Reading the interface between a minibinder and a MarR family regulator

The starting design is a 94-residue helical minibinder that lays its first two helices against a largely helical surface of its target, a MarR family transcriptional regulator from Pseudomonadota.

Target: MTVSTQKQEKADERADSPPVYEKLGGGAPHSKQSLRLWLKLLSCTTVIENWLRNRLRAEFQTTLPRFDVLAALDRHPEGLRMGELSRYLLVSNGNVTGIVQRLEEEGLIAREQAPNDRRAIRVRLTPKGKSRFAEWAREHEGWLDSLFAELSTEEMAELMDHLRHLQESLARRGIPGKER

Starting binder: DKQLEKDLKEFVYFVKQLAKMAAEYPDTDPSAEDVEQILVRAIQNLELFYLFTSDQGELTKKQKKMLKIVLKNIAKIKKKFEKLVKIAAAKAAQ

This is the structural model for those sequences.
Amino acid sequence: MTVSTQKQEKADERADSPPVYEKLGGGAPHSKQSLRLWLKLLSCTTVIENWLRNRLRAEFQTTLPRFDVLAALDRHPEGLRMGELSRYLLVSNGNVTGIVQRLEEEGLIAREQAPNDRRAIRVRLTPKGKSRFAEWAREHEGWLDSLFAELSTEEMAELMDHLRHLQESLARRGIPGKER
Amino acid sequence: DKQLEKDLKEFVYFVKQLAKMAAEYPDTDPSAEDVEQILVRAIQNLELFYLFTSDQGELTKKQKKMLKIVLKNIAKIKKKFEKLVKIAAAKAAQ
Repeated sequence: MTVSTQKQEKADERADSPPVYEKLGGGAPHSKQSLRLWLKLLSCTTVIENWLRNRLRAEFQTTLPRFDVLAALDRHPEGLRMGELSRYLLVSNGNVTGIVQRLEEEGLIAREQAPNDRRAIRVRLTPKGKSRFAEWAREHEGWLDSLFAELSTEEMAELMDHLRHLQESLARRGIPGKER
Repeated sequence: DKQLEKDLKEFVYFVKQLAKMAAEYPDTDPSAEDVEQILVRAIQNLELFYLFTSDQGELTKKQKKMLKIVLKNIAKIKKKFEKLVKIAAAKAAQ
């Protein structure tokens, strides 16, 4: 989702219509619990993201989307196609092409032809990009440790298990394929 | 009922925090992608507001007041994003 889409402008409209799922008689929410769960996920991730944005800006003069691009590429030394990279970003509605172009201009990434398809372009970290990301990642790891400091190892493991189950459920239902 | 009001207060608080975070971004560098992420979160919060209230028919007077606060803060975030986009476009034209 990006602010460049007309969907965001329409989200400002008031929705004073009757409850649609109540009219259909089926598929009604069994409770507000699913909505409360989503609210908790949204608030936690947003607070963490904003805290990290402030630290990245203050310490490294960079942004969270740029950090996320470098992190994705670090995990994939063979490189990623632009479509693959867009899927790895938590804010996939951003302008990935513009971020990649700026990082390329800074010498942190490079575009290369795929070994088995000359028309397929892959994006990879340069040696400078790998070194720069290693510096950022070291500090970022410490920041994450601080953010989660009051959770026990057991609490984190339980939360990760529940989130993994959710991820698997969404994948089985084809929900991550929202590229339309 | 008391739970719904608690949920709606959480939406209002959260979107106010998002607006504060957007306002704190400097105008001197193109950070539109950061503010864009904040705007997306604010819109998701608004969608949740509507879903939490959807089974009540018309919004109550109190709920309408909360909605106005939410929309006002989203407008602030949108205005900041639009400003940063203009700044970035002007810089790229050099």

Every structure here is modelled, and every binding outcome is a prediction drawn from those models, not a measurement.

The binder's F11, F14, L48, L51 and F52 cover a hydrophobic strip formed by target L35, W38, L39 and L42. Around it, binder D7, E10, D34, R41 and D55 form salt bridges with target R36, K40, R53, E49 and K32, respectively.

Trial 1. Is the binder mutation S54K, in the loop after helix 2, favourable for binding?

Result: No, it is predicted to be unfavourable. The serine only grazes target K32, while the lysine finds no steady partner and the binder shifts. Repulsion between the two lysines may be the cause.

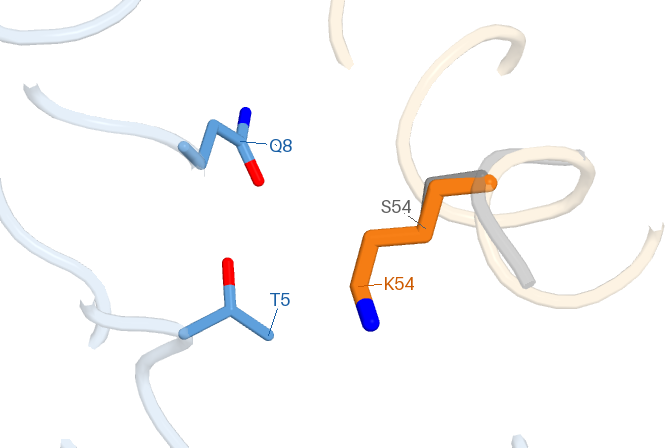
S54K near target T5 and Q8, with the old side chain in gray, the new one in orange and target residues in blue. Throughout, dashed lines are the polar contacts of just the one model drawn; the text counts only contacts that most of the models share.

Trial 2. Does E33A, in helix 2, impair binding of the starting design?

Result: Yes, predicted binding is greatly impaired. The glutamate rests against target P65, and with alanine the binder cannot be placed reliably. That contact alone hardly explains so large an effect, so the lost charge may matter too.

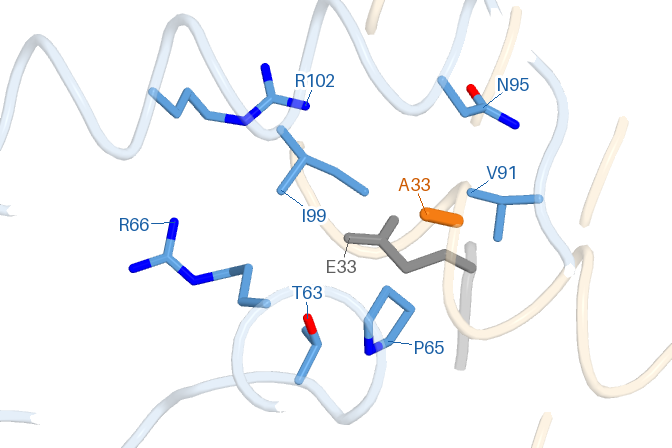
E33A with target T63, P65, R66 and I99.

Trial 3. True or false: Y25E, in the loop after helix 1, weakens binding.

Result: True, binding is predicted to become far weaker. The tyrosine lies against target R53 and R57, whereas the variant has no dependable fit. Glutamate might seem a natural partner for arginines, but a broad ring to lean on apparently suits them better.

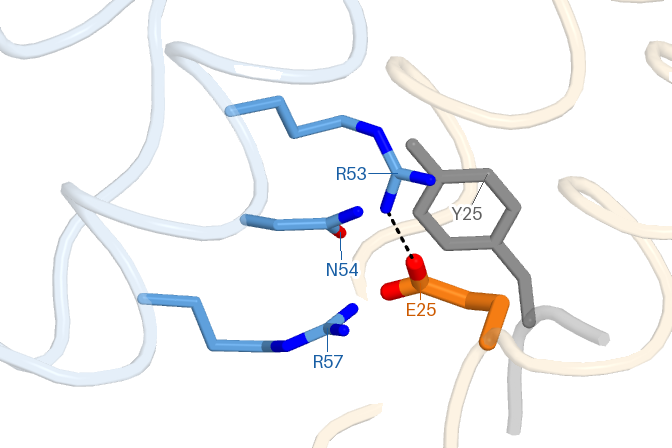
Y25E with target R53, N54 and R57.

Trial 4. What is the expected effect of F14Q, in helix 1?

Result: It is expected to enhance binding, and this becomes the best design so far. The phenylalanine presses on target L42, S43 and T46, while the glutamine only brushes S43, T46 and V47. The binder shifts, so that its D29 forms a salt bridge with target R102 and its E33 meets target R66 and I99. Binder E10 loses its salt bridge to target K40, and binder R41 its hydrogen bond to target T46. The benefit probably comes from this new seating more than from the glutamine's own contacts.

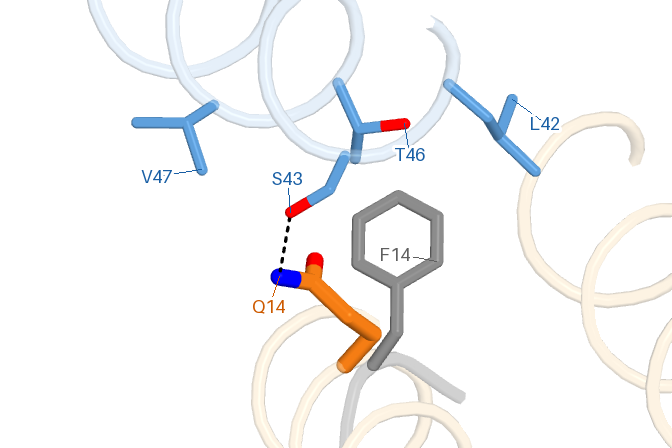
F14Q with target L42, S43, T46 and V47.

Trial 5. With F14Q in place, is D29Y, in the loop before helix 2, a favourable change?

Result: No, it is predicted to be highly unfavourable. Tyrosine cannot keep the aspartate's salt bridge to target R102, and the binder's position becomes uncertain. Lost charge and added bulk could both contribute.

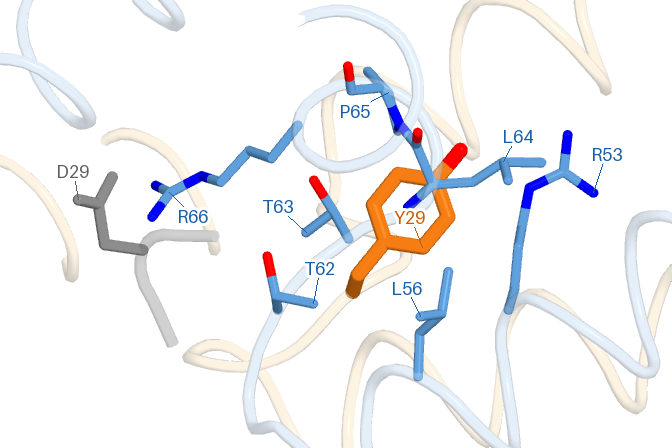
D29Y with target T62, T63, P65 and R66.

Trial 6. Does E33Y impair binding of the best design so far?

Result: Yes, modelled binding is severely impaired. In this design the glutamate hydrogen-bonds to target T63, forms a salt bridge with R66 and touches I99. Tyrosine offers a hydroxyl but no negative charge, and no convincing complex emerges.

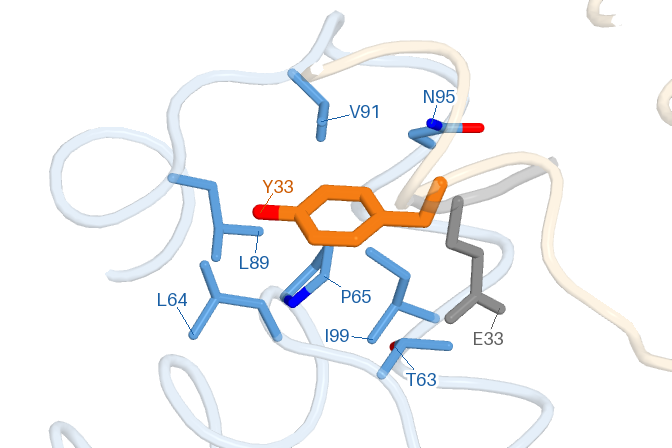
E33Y with target T63, P65, V91 and I99.

Trial 7. True or false: D34M, in helix 2, makes this a weaker binder.

Result: True, it is predicted to be much weaker. The aspartate pairs with target R53, sits against T63 and hydrogen-bonds to the backbone of L64. Methionine is a poor substitute in such polar interactions, which may be why the variant finds no clear seat.

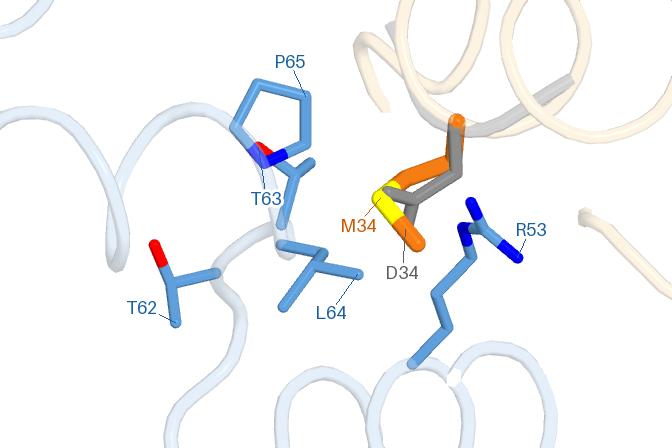
D34M with target R53, T63 and L64.

Trial 8. What effect should we expect from E33F?

Result: It is expected to diminish binding sharply. Phenylalanine cannot reproduce the glutamate's polar links to target T63 and R66, and the binder has no reliable placement. Alanine and both aromatic replacements fare badly, suggesting that this position needs its carboxylate.

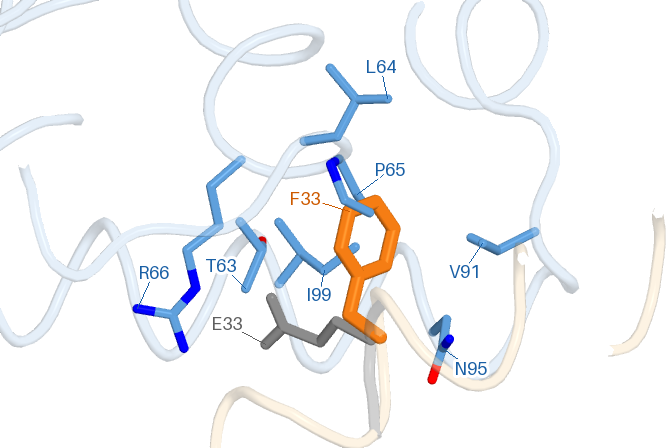
E33F with target T63, P65, R66 and I99.

Trial 9. Is M21N, in helix 1, favourable for binding?

Result: Yes, it is predicted to be favourable, and it joins F14Q in the best design so far. The methionine leans on target N50, while the asparagine only skims N50 and N54. Binder D34 also loses its salt bridge to target R53 in this model. A small amide may suit this polar surface, but the contacts do not clearly explain the gain.

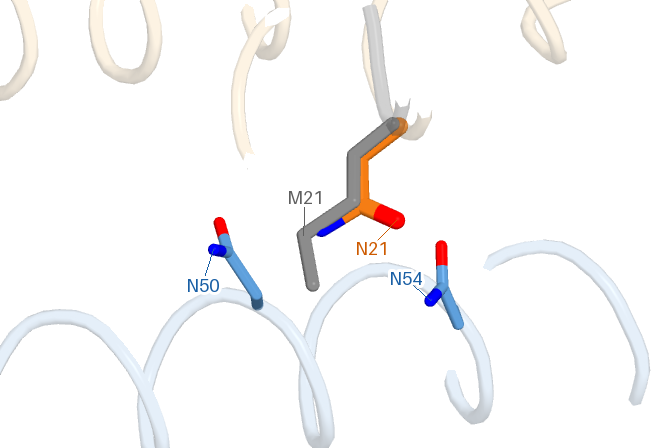
M21N with target N50 and N54.

Trial 10. Does F11I, also in helix 1, impair binding?

Result: No, it improves predicted binding and is carried forward with F14Q and M21N. Both side chains rest on target L39, but the binder shifts. Its E36 now touches target V91 and hydrogen-bonds to the backbone of S92, and its Q14 trades a hydrogen bond to target S43 for packing there. The smaller hydrophobic residue may let helix 2 settle against the target loop.

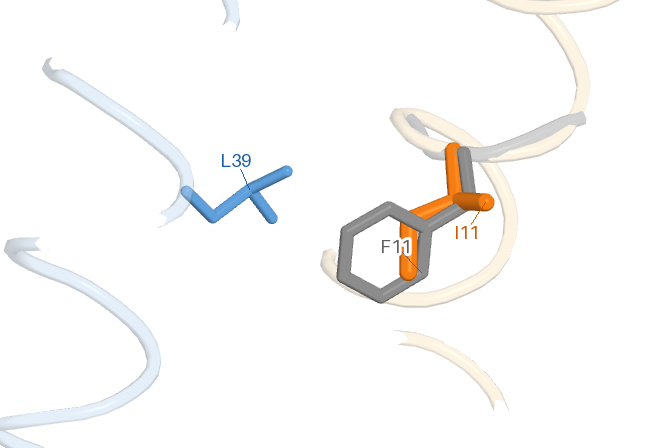
F11I with target L39.

Trial 11. True or false: E36D, in helix 2, weakens binding.

Result: True, computed binding becomes far weaker. The glutamate touches target V91 and hydrogen-bonds to N95 and the S92 backbone, while the aspartate variant has no trustworthy fit. Aspartate keeps the charge but is one carbon shorter, so reach probably matters here.

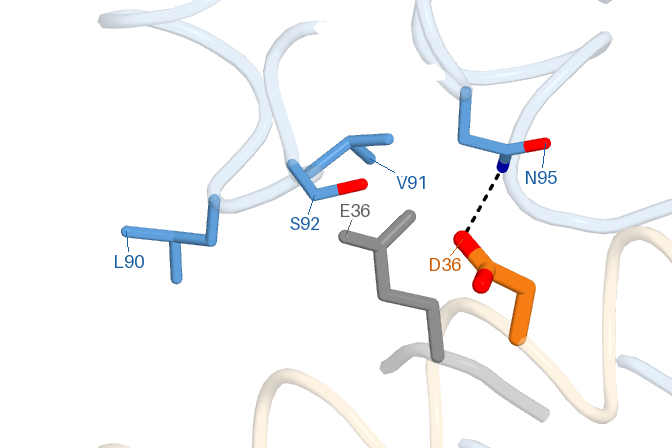
E36D with target L90, V91, S92 and N95.

Trial 12. What is the expected effect of K91A, in helix 3?

Result: It is expected to have essentially no effect, and it is not kept. Neither residue makes lasting contact with the target. Binder P30 loses touch with target T63 and R66, and binder E36 loses its bond to the target S92 backbone, without evident cost.

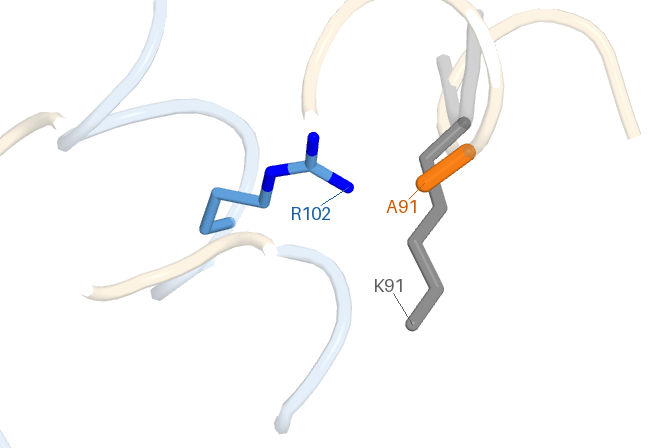
K91A with target R102.

Trial 13. Is I38F, in helix 2, a favourable change?

Result: No, it is predicted to be strongly unfavourable. The isoleucine sits against target R53, and with phenylalanine no well-defined complex appears. The larger ring may crowd an arginine that binder D34 and Q37 also contact.

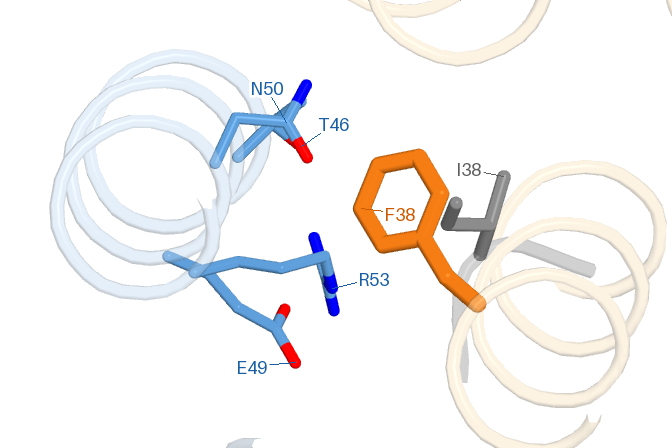
I38F with target T46, E49, N50 and R53.

Trial 14. Does I11V impair binding?

Result: No, predicted binding is left about the same, and isoleucine stays. Valine still rests on target L39, which may be all this position needs. Binder E36 loses its contacts with target V91 and S92, and binder Q37 with target L90, with little consequence.

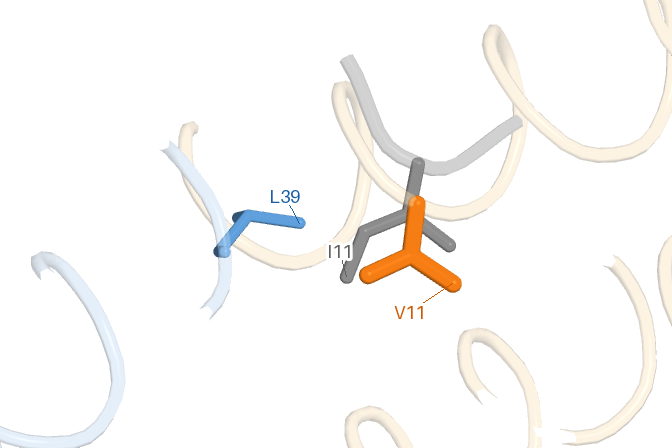
I11V with target L39.

Trial 15. True or false: D34Y weakens binding of the best design so far.

Result: True, binding is predicted to be far weaker. By this stage the aspartate again forms a salt bridge with target R53, alongside its contacts with T63 and the L64 backbone. Tyrosine, like methionine, leaves the binder's placement unresolved, suggesting that the site calls for a small acidic group.

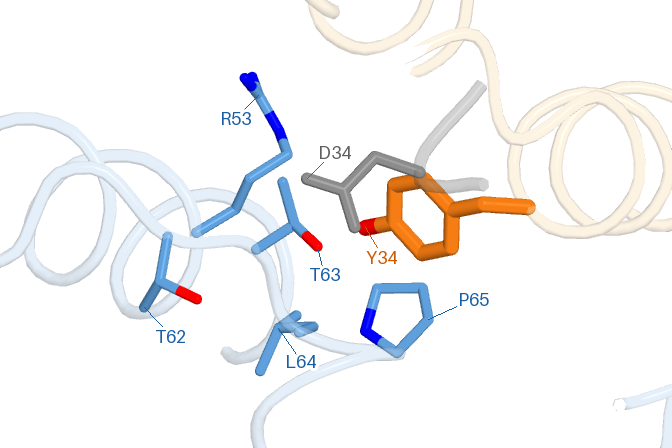
D34Y with target R53, T63 and L64.

Trial 16. What should we expect from D7A, in helix 1?

Result: It is expected to have little or no effect, and it is not kept. The aspartate's packing and salt bridge with target R36 disappear, and the alanine just brushes L39. Binder P30 and E36 also lose some packing against the target. Binder Q3 gains a hydrogen bond to target R36, which may compensate.

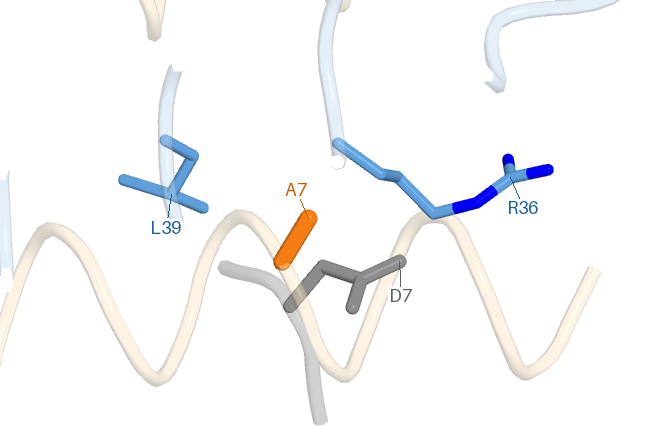
D7A with target R36 and L39.

The best design overall is that of trial 10, carrying F11I, F14Q and M21N. Its predicted binding is far better than that of the start, and its interface is modelled with confidence.

Final binder: DKQLEKDLKEIVYQVKQLAKNAAEYPDTDPSAEDVEQILVRAIQNLELFYLFTSDQGELTKKQKKMLKIVLKNIAKIKKKFEKLVKIAAAKAAQ

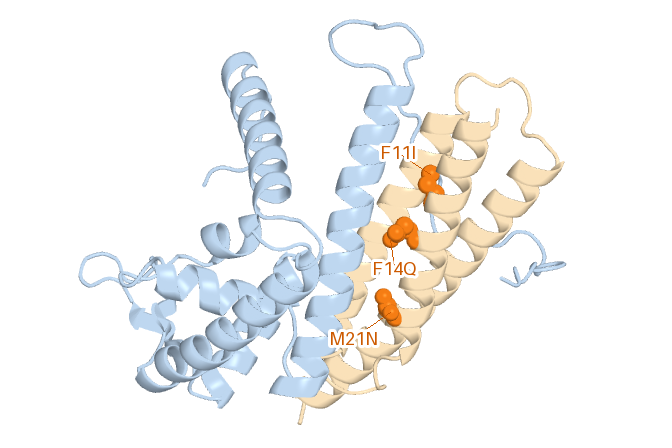
The final complex, with the target in pale blue, the binder in pale orange and the side chains changed by F11I, F14Q and M21N as orange spheres.

What does this target want from a binder? The predictions favour acidic side chains around the start of helix 2: D29 facing target R102, E33 facing T63 and R66, D34 facing R53 and the L64 backbone, and a full-length glutamate at position 36 reaching toward S92 and N95. They also favour keeping binder Y25 against target R57 and binder I38 against target R53. Binder L48, L51 and F52 cover the hydrophobic strip in both the starting and final models, though no trial tests them.

Along helix 1, the predictions favour a compact hydrophobic residue at position 11, either isoleucine or valine, and polar amides at 14 and 21. Binder positions 7 and 91 tolerate alanine. The changes they argue against are uncharged replacements at 29, 33 or 34, a shorter acid at 36, glutamate at 25, a bulky ring at 38 and lysine at 54.